The binder covers a stretch of β-sheet on its target, along with the neighboring loops and one flank of a helix. That target is a HicB family antitoxin from a type II toxin-antitoxin system of Capnocytophaga, and the binder is a 66-residue miniprotein. All structures and outcomes here are computed, so a verdict reflects a prediction about the interface and never a measured affinity.

Target sequence: MKEIEIFVEKHTDGTYWGTTQNFVGVVCSCGDTMEELQHNLEEAFADNIAIAKDLGEDYANDYDDVSFVYKMDLSSFFALIPEIKISSIAKKAGLNASLVRQYKNGIATASQEQTLKIQNAVHLLGRELLSARF

Starting binder: SRRRRELAMLQPAYDYIENNEDQFSEDQVIVVAYQVPPGEDSPVIPIVGSVDEVLAKLRELMEELQ

This is the structural model for those sequences.
Amino acid sequence: MKEIEIFVEKHTDGTYWGTTQNFVGVVCSCGDTMEELQHNLEEAFADNIAIAKDLGEDYANDYDDVSFVYKMDLSSFFALIPEIKISSIAKKAGLNASLVRQYKNGIATASQEQTLKIQNAVHLLGRELLSARF
Amino acid sequence: SRRRRELAMLQPAYDYIENNEDQFSEDQVIVVAYQVPPGEDSPVIPIVGSVDEVLAKLRELMEELQ
């Protein structure tokens, strides 16, 4: 099973844009929600592969069974979920809050290690949210 | 606007292919599939050809949108 990475950006007009990564072609799509983007992009990907097969390109046969992973830059992520308090998520990640605000505002670019720390903190918050009962 | 959205979609496709030319053989046909926003029943538009042909077509489209 091939894993297709999709780079996701949220643009200023509120739309979500996705572009395939690490693939021998390119699929680009957008949507007004993440769900719409996923639907549109995965449909366009299937069309891309079908076209490549019709053209006789052997590489297309490697993509019959794929899974999609959507990765978003940190600025777009924090814009998507403004409910996340930056100082609180920075504490969970073990990072300086001022530095995380720079990532949110696009002033600084997080390293792979710093991005992973933020991702883990976000996942921890998600697990806490899912455990809530009222 | 639609033109700005379409240009914003095409530029990343161009950049990816240009930066990754070593992943494509000279004879390989590649497919770029993009969907013009907004996505409600928008058709998927293929750009098909060799790396050089696809890059040339993408550049032409981006120039027309400016």
């Amino acid at each position: 099973m091939k894993e297709i990475e999709i780079f996701v950006e949220k643009h200023t007009d509120g739309t979500y844009w996705g572009t395939t990564q690490n693939f021998v072609g390119v699929v680009c799509s957008c949507g007004d929600t993440m769900e719409e983007l996923q639907h549109n992009l995965e449909e366009a990907f299937a069309d891309n592969i079908a076209i490549a097969k019709d053209l006789g390109e052997d590489y297309a046969n490697d993509y019959d069974d794929v899974s999609f992973v959507y990765k978003m830059d940190l600025s777009s992520f924090f814009a998507l979920i403004p409910e996340i308090k930056i100082s609180s998520i920075a504490k969970k990640a073990g990072l300086n809050a001022s530095l995380v605000r720079q990532y949110k505002n696009g002033i600084a670019t997080a390293s792979q290690e710093q991005t992973l720390k933020i991702q883990n903190a976000v996942h921890l918050l998600g697990r806490e949210l899912l455990s809530a009962r009222f | 606007s639609r033109r700005r959205r379409e240009l914003a979609m095409l530029q990343p496709a161009y950049d990816y292919i240009e930066n990754n030319e070593d992943q494509f053989s000279e004879d390989q046909v590649i497919v770029v599939a993009y969907q013009v926003p907004p996505g409600e029943d928008s058709p998927v538009i293929p750009i098909v050809g060799s790396v050089d042909e696809v890059l040339a077509k993408l550049r032409e489209l981006m120039e027309e949108l400016q």

Each variant is compared with the parent sequence, meaning the best design so far. Swaps are always in the binder, and target residues are identified as such.

## Variant 1

Q: Helix residue R5 forms a salt bridge with target D13 and rests on target W17. In the loops, V29 meets target E57 and Y59, and G39 grazes target N40. Is R5Y/V29W/G39N predicted to be the better binder?

A: No, predicted worse. No reliable binding arrangement emerges, so the contacts cannot say which swap is responsible.

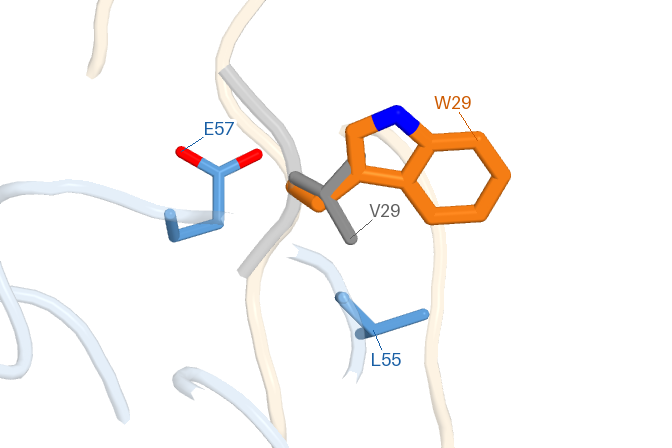
V29W near target L55 and E57, with the old side chain gray, the new one orange and target residues blue. In every panel, a dashed line is a polar contact in that particular model; only those that persist from model to model count as bonds in the text.

## Variant 2

Q: R5 contacts target D13 and W17, loop residue F24 lies against target V24, and strand residue V32 against target V26. Which direction does predicted binding move with R5L/F24W/V32Y?

A: Downward. The binder cannot be placed with confidence. Lost charge and added bulk are both possible causes.

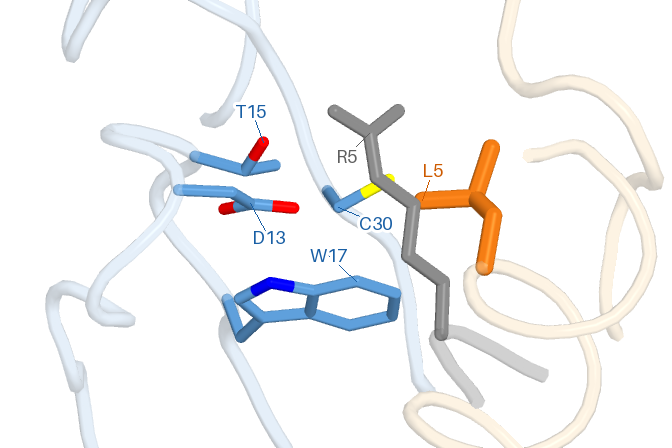
R5L beside target D13, T15, W17 and C30.

## Variant 3

Q: R5 pairs with target D13. On the binder's first strand, I30 skims target V24 and Y59, and Y34 skims target C28. Is R5K/I30L/Y34F expected to be deleterious to binding?

A: No, it is predicted neutral. K5 keeps target W17 but loses the salt bridge, while L30 and F34 settle against target G25 and C28, respectively. Gains and losses may cancel.

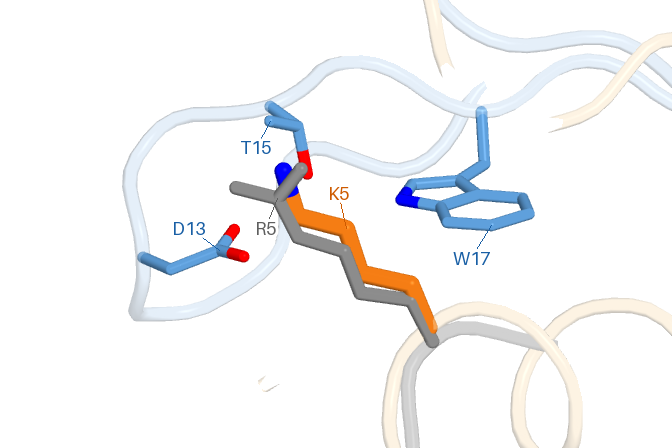
R5K with target D13, T15 and W17.

## Variant 4

Q: Y34 makes only glancing contact with target C28. Is the Y34L variant predicted to bind better?

A: No, predicted comparable. Leucine touches that cysteine just as lightly, suggesting that this side chain contributes little.

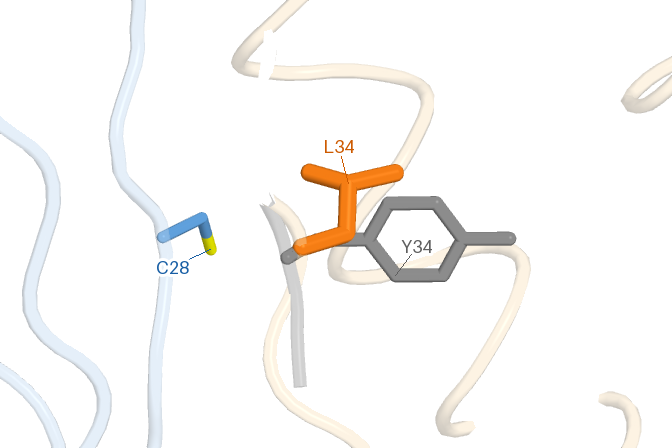
Y34L next to target C28.

## Variant 5

Q: M9 reaches from the helix across target W17, C28, S29 and C30. Which way does modelled binding move with M9V?

A: Nowhere; it stays flat. Valine keeps only target W17 and C28, so methionine's longer reach appears dispensable.

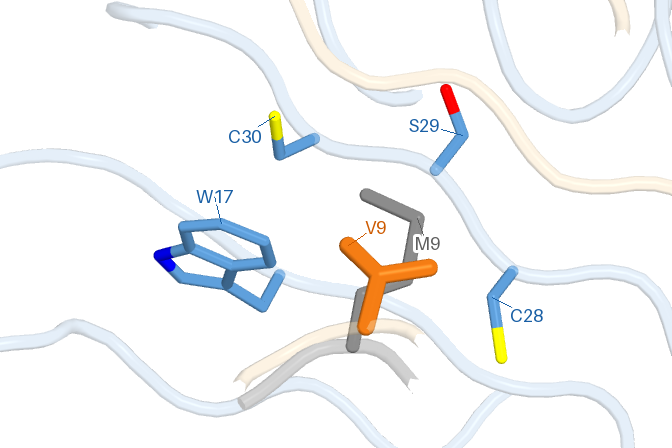
M9V facing target W17, C28, S29 and C30.

## Variant 6

Q: Strand residue A33 pairs its backbone with target V26 and C28 and sits against target N48. Is A33R predicted to be deleterious?

A: Yes, deleterious. The modelled complex becomes uncertain. A long, charged side chain may fit poorly where the paired strands meet the target helix.

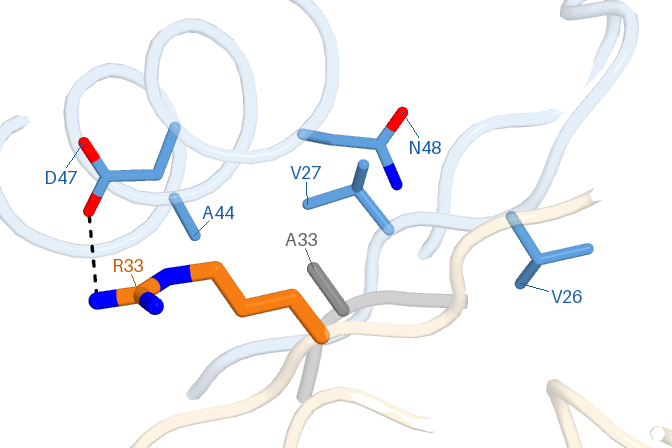
A33R among target V26, A44, D47 and N48.

## Variant 7

Q: A8 rests on target W17, A33 adjoins target V26, C28 and N48, and Y34 brushes target C28. Is A8T/A33L/Y34L predicted to be the better binder?

A: Yes, predicted better, and it becomes the parent sequence. T8 adds target H11, while L33 keeps the backbone pairing and touches target D47, N48 and I51. Leucine plausibly fills space beside the target helix. Y34L alone is neutral, which points toward the other two swaps without separating them.

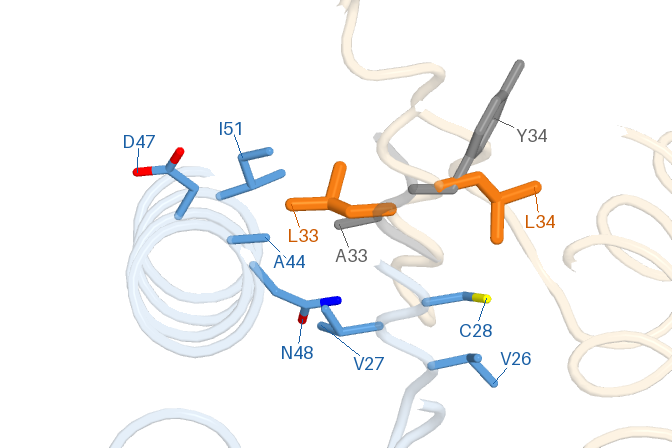
A33L/Y34L with target V26, C28, D47, N48 and I51.

## Variant 8

Q: R5 engages target D13, T15 and W17, V32 touches target V26, and L33 lies along the target helix. Which direction does predicted binding move with R5E/V32L/L33F?

A: Downward, and steeply, with no dependable structure to inspect. Glutamate could repel target D13, and phenylalanine could crowd the helix, but neither is tested alone.

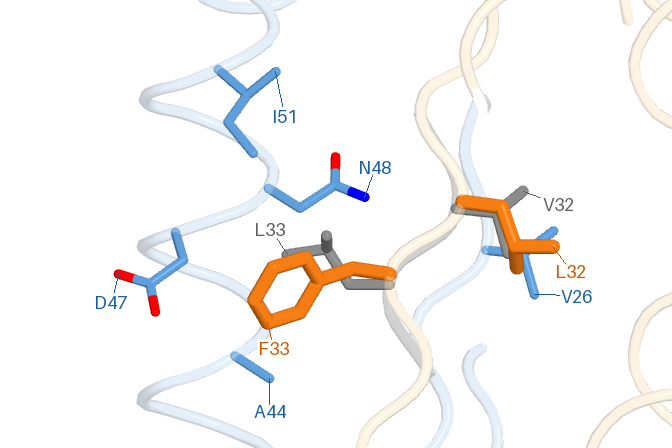
V32L/L33F near target V26, A44, N48 and I51.

## Variant 9

Q: Helix residue Y16 leans on target Q21 and V26 and hydrogen-bonds to the backbone of target F23. Is Y16E deleterious to computed binding?

A: No, it is neutral. Glutamate keeps both packing partners and bonds to the backbone of target N22 instead, so the aromatic ring seems optional.

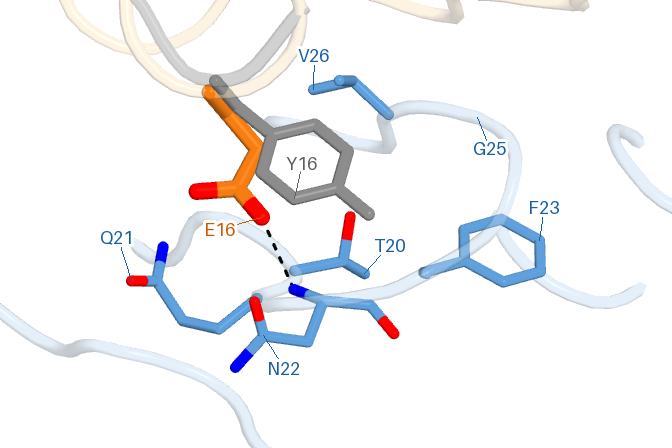
Y16E beside target Q21, N22, F23 and V26.

## Variant 10

Q: P12, within the binder's first helix, touches target T19. Is the P12I variant predicted to bind better?

A: Yes, predicted better, and the swap is kept. I12 spans target W17, T19 and C28, and Y16 and Q28 gain hydrogen bonds to the target backbone. The larger nonpolar side chain probably covers the sheet more fully, and removing proline may also steady the helix.

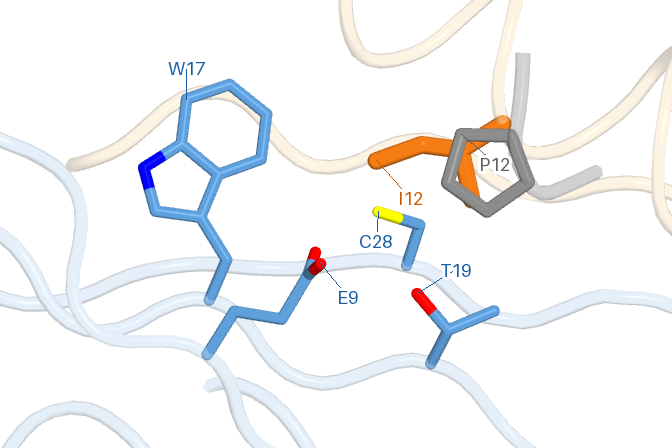
P12I against target W17, T19 and C28.

## Variant 11

Q: Y16 now bonds to the backbone of target N22 and F23 while touching target Q21 and V26. Which way does modelled binding move with Y16I?

A: Downward. Of those partners, isoleucine retains only target V26. Since glutamate is tolerated, the position seems to need a polar tip that reaches the target loop.

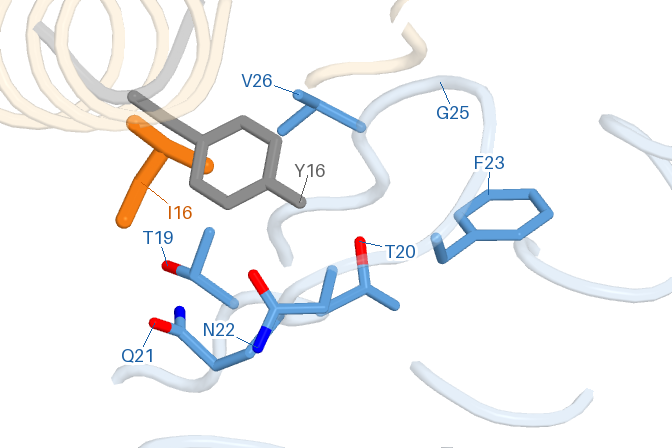
Y16I with target Q21, N22, F23 and V26.

## Variant 12

Q: R5 still bridges to target D13 and lies on target W17. Is R5T predicted to be deleterious to binding?

A: Yes, deleterious. Threonine keeps the tryptophan contact but loses the salt bridge. Lysine also loses it in the neutral variant 3, so length or positive charge may matter more than that particular pairing.

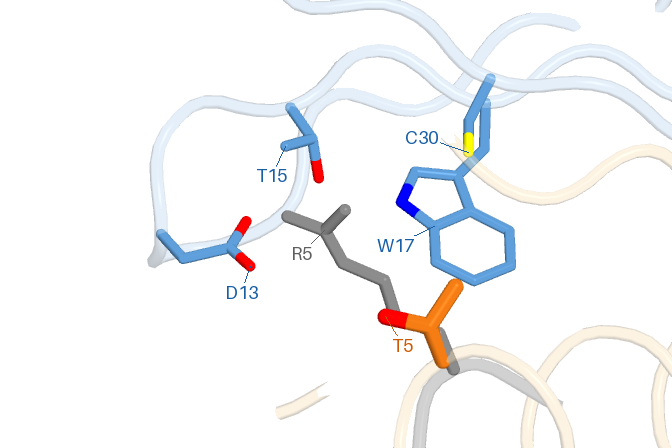
R5T near target D13, T15 and W17.

## Variant 13

Q: V29 meets target E57 and Y59, and V32 meets target V26. V31 pairs its backbone with target V26 and nestles against target N48, I51 and A52. Is V29F/V31D/V32A predicted to be the better binder?

A: No, predicted worse. D31 keeps its backbone pairing and bonds to target Y59, but gives up the helix contacts and sits near the like charge of target E57. F29 and A32 hardly reach the target. Repulsion and lost nonpolar packing probably both contribute.

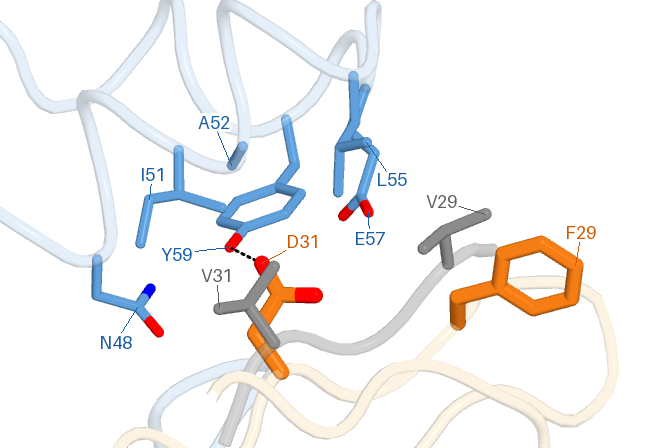
V29F/V31D among target N48, I51, A52, E57 and Y59.

## Variant 14

Q: M9 contacts target W17, C28 and S29 in the parent sequence. Which direction does predicted binding move with M9Q?

A: Downward. Glutamine keeps target W17 and C28 and even bonds to the latter's backbone. That bond may not repay the cost of taking an amide out of water, a cost valine avoids.

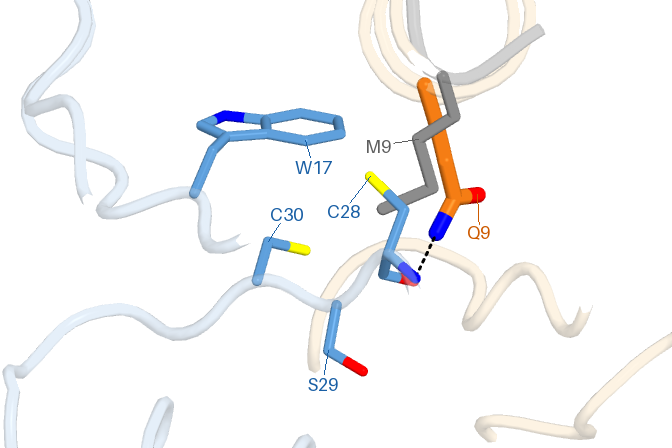
M9Q facing target W17, C28 and S29.

## Variant 15

Q: Binder loop residue Q28 bonds to the backbone of target V24 and touches target Y59. Is Q28R deleterious to computed binding?

A: No; it is advantageous, and it joins the parent sequence. R28 only grazes target V24. F24 gains target V26, but V31 loses target I51 and A52, so the contacts do not readily explain the improvement.

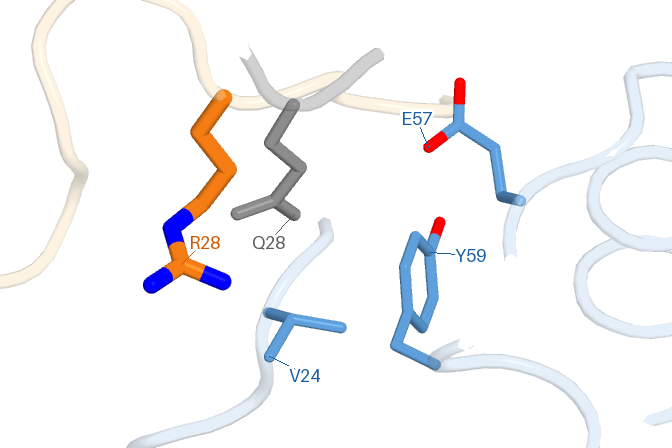
Q28R with target V24, E57 and Y59.

## Variant 16

Q: R5 now pairs with target D32 and rests on target W17, I12 covers target W17 and C28, and L33 only brushes target C28. Is R5F/I12Y/L33I predicted to bind better?

A: No, predicted worse, and the binder shifts on the target. I33 makes backbone bonds to target V26 and C28, but F5 has no salt bridge and Y12 merely skims target E9. Both aromatics lose target W17, perhaps because they are too bulky to lie there.

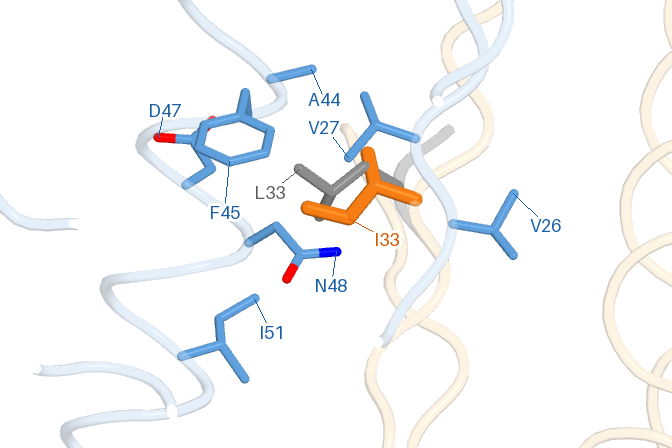
L33I beside target V26, D47 and N48.

## Variant 17

Q: M9 lies against target W17 and C28, while loop residues S25 and S42 make no lasting contact. Which way does modelled binding move with M9A/S25D/S42A?

A: Upward, and all three swaps are kept. A9 touches only target W17, and D25 and A42 stay off the interface. V31 regains target I51 and A52, and V32 regains target V26. A smaller residue 9 may let the binder seat better, though indirect effects of the loop swaps cannot be excluded.

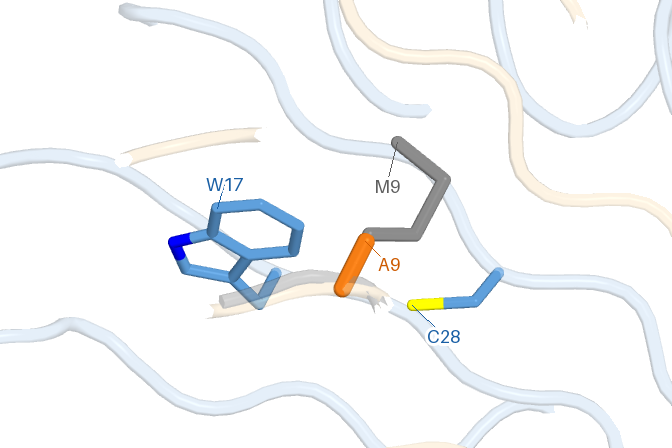
M9A next to target W17 and C28.

## What the target wants

The best design is variant 17, which carries A8T/M9A/P12I/S25D/Q28R/A33L/Y34L/S42A and is predicted to bind far better than the start.

Final binder: SRRRRELTALQIAYDYIENNEDQFDEDRVIVVLLQVPPGEDAPVIPIVGSVDEVLAKLRELMEELQ

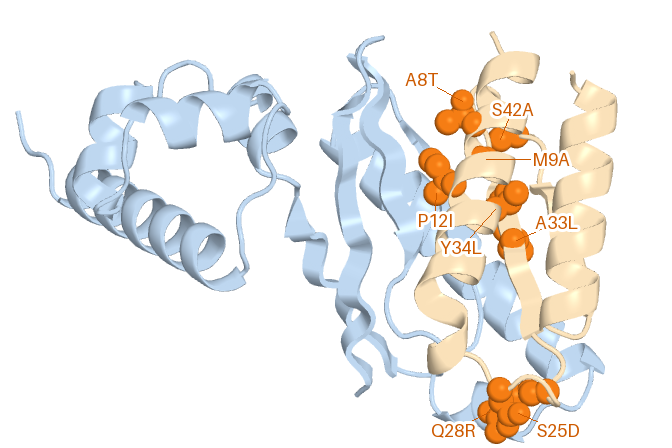
The final complex, with the target pale blue, the binder pale orange and side chains that differ from the start as orange spheres.

The predictions favor a binder strand whose positions 31, 33 and 35 pair through the backbone with target V26 and C28. Medium-sized nonpolar side chains, V31 and L33, suit the adjacent target helix, while F24 and V32 cover target V26.

On the binder helix, they favor isoleucine at 12 over target W17, T19 and C28, a nonpolar residue at 9 that can be small, a long positive side chain at 5, and a polar tip at 16 for the target's loop backbone. In the binder loop, arginine is preferred to glutamine at 28, for unclear reasons.

Single swaps argue against threonine at 5, glutamine at 9, isoleucine at 16 and arginine at 33. Aspartate at 31 and aromatics at 5, 12 or 33 also look best avoided, although that evidence comes only from combined swaps.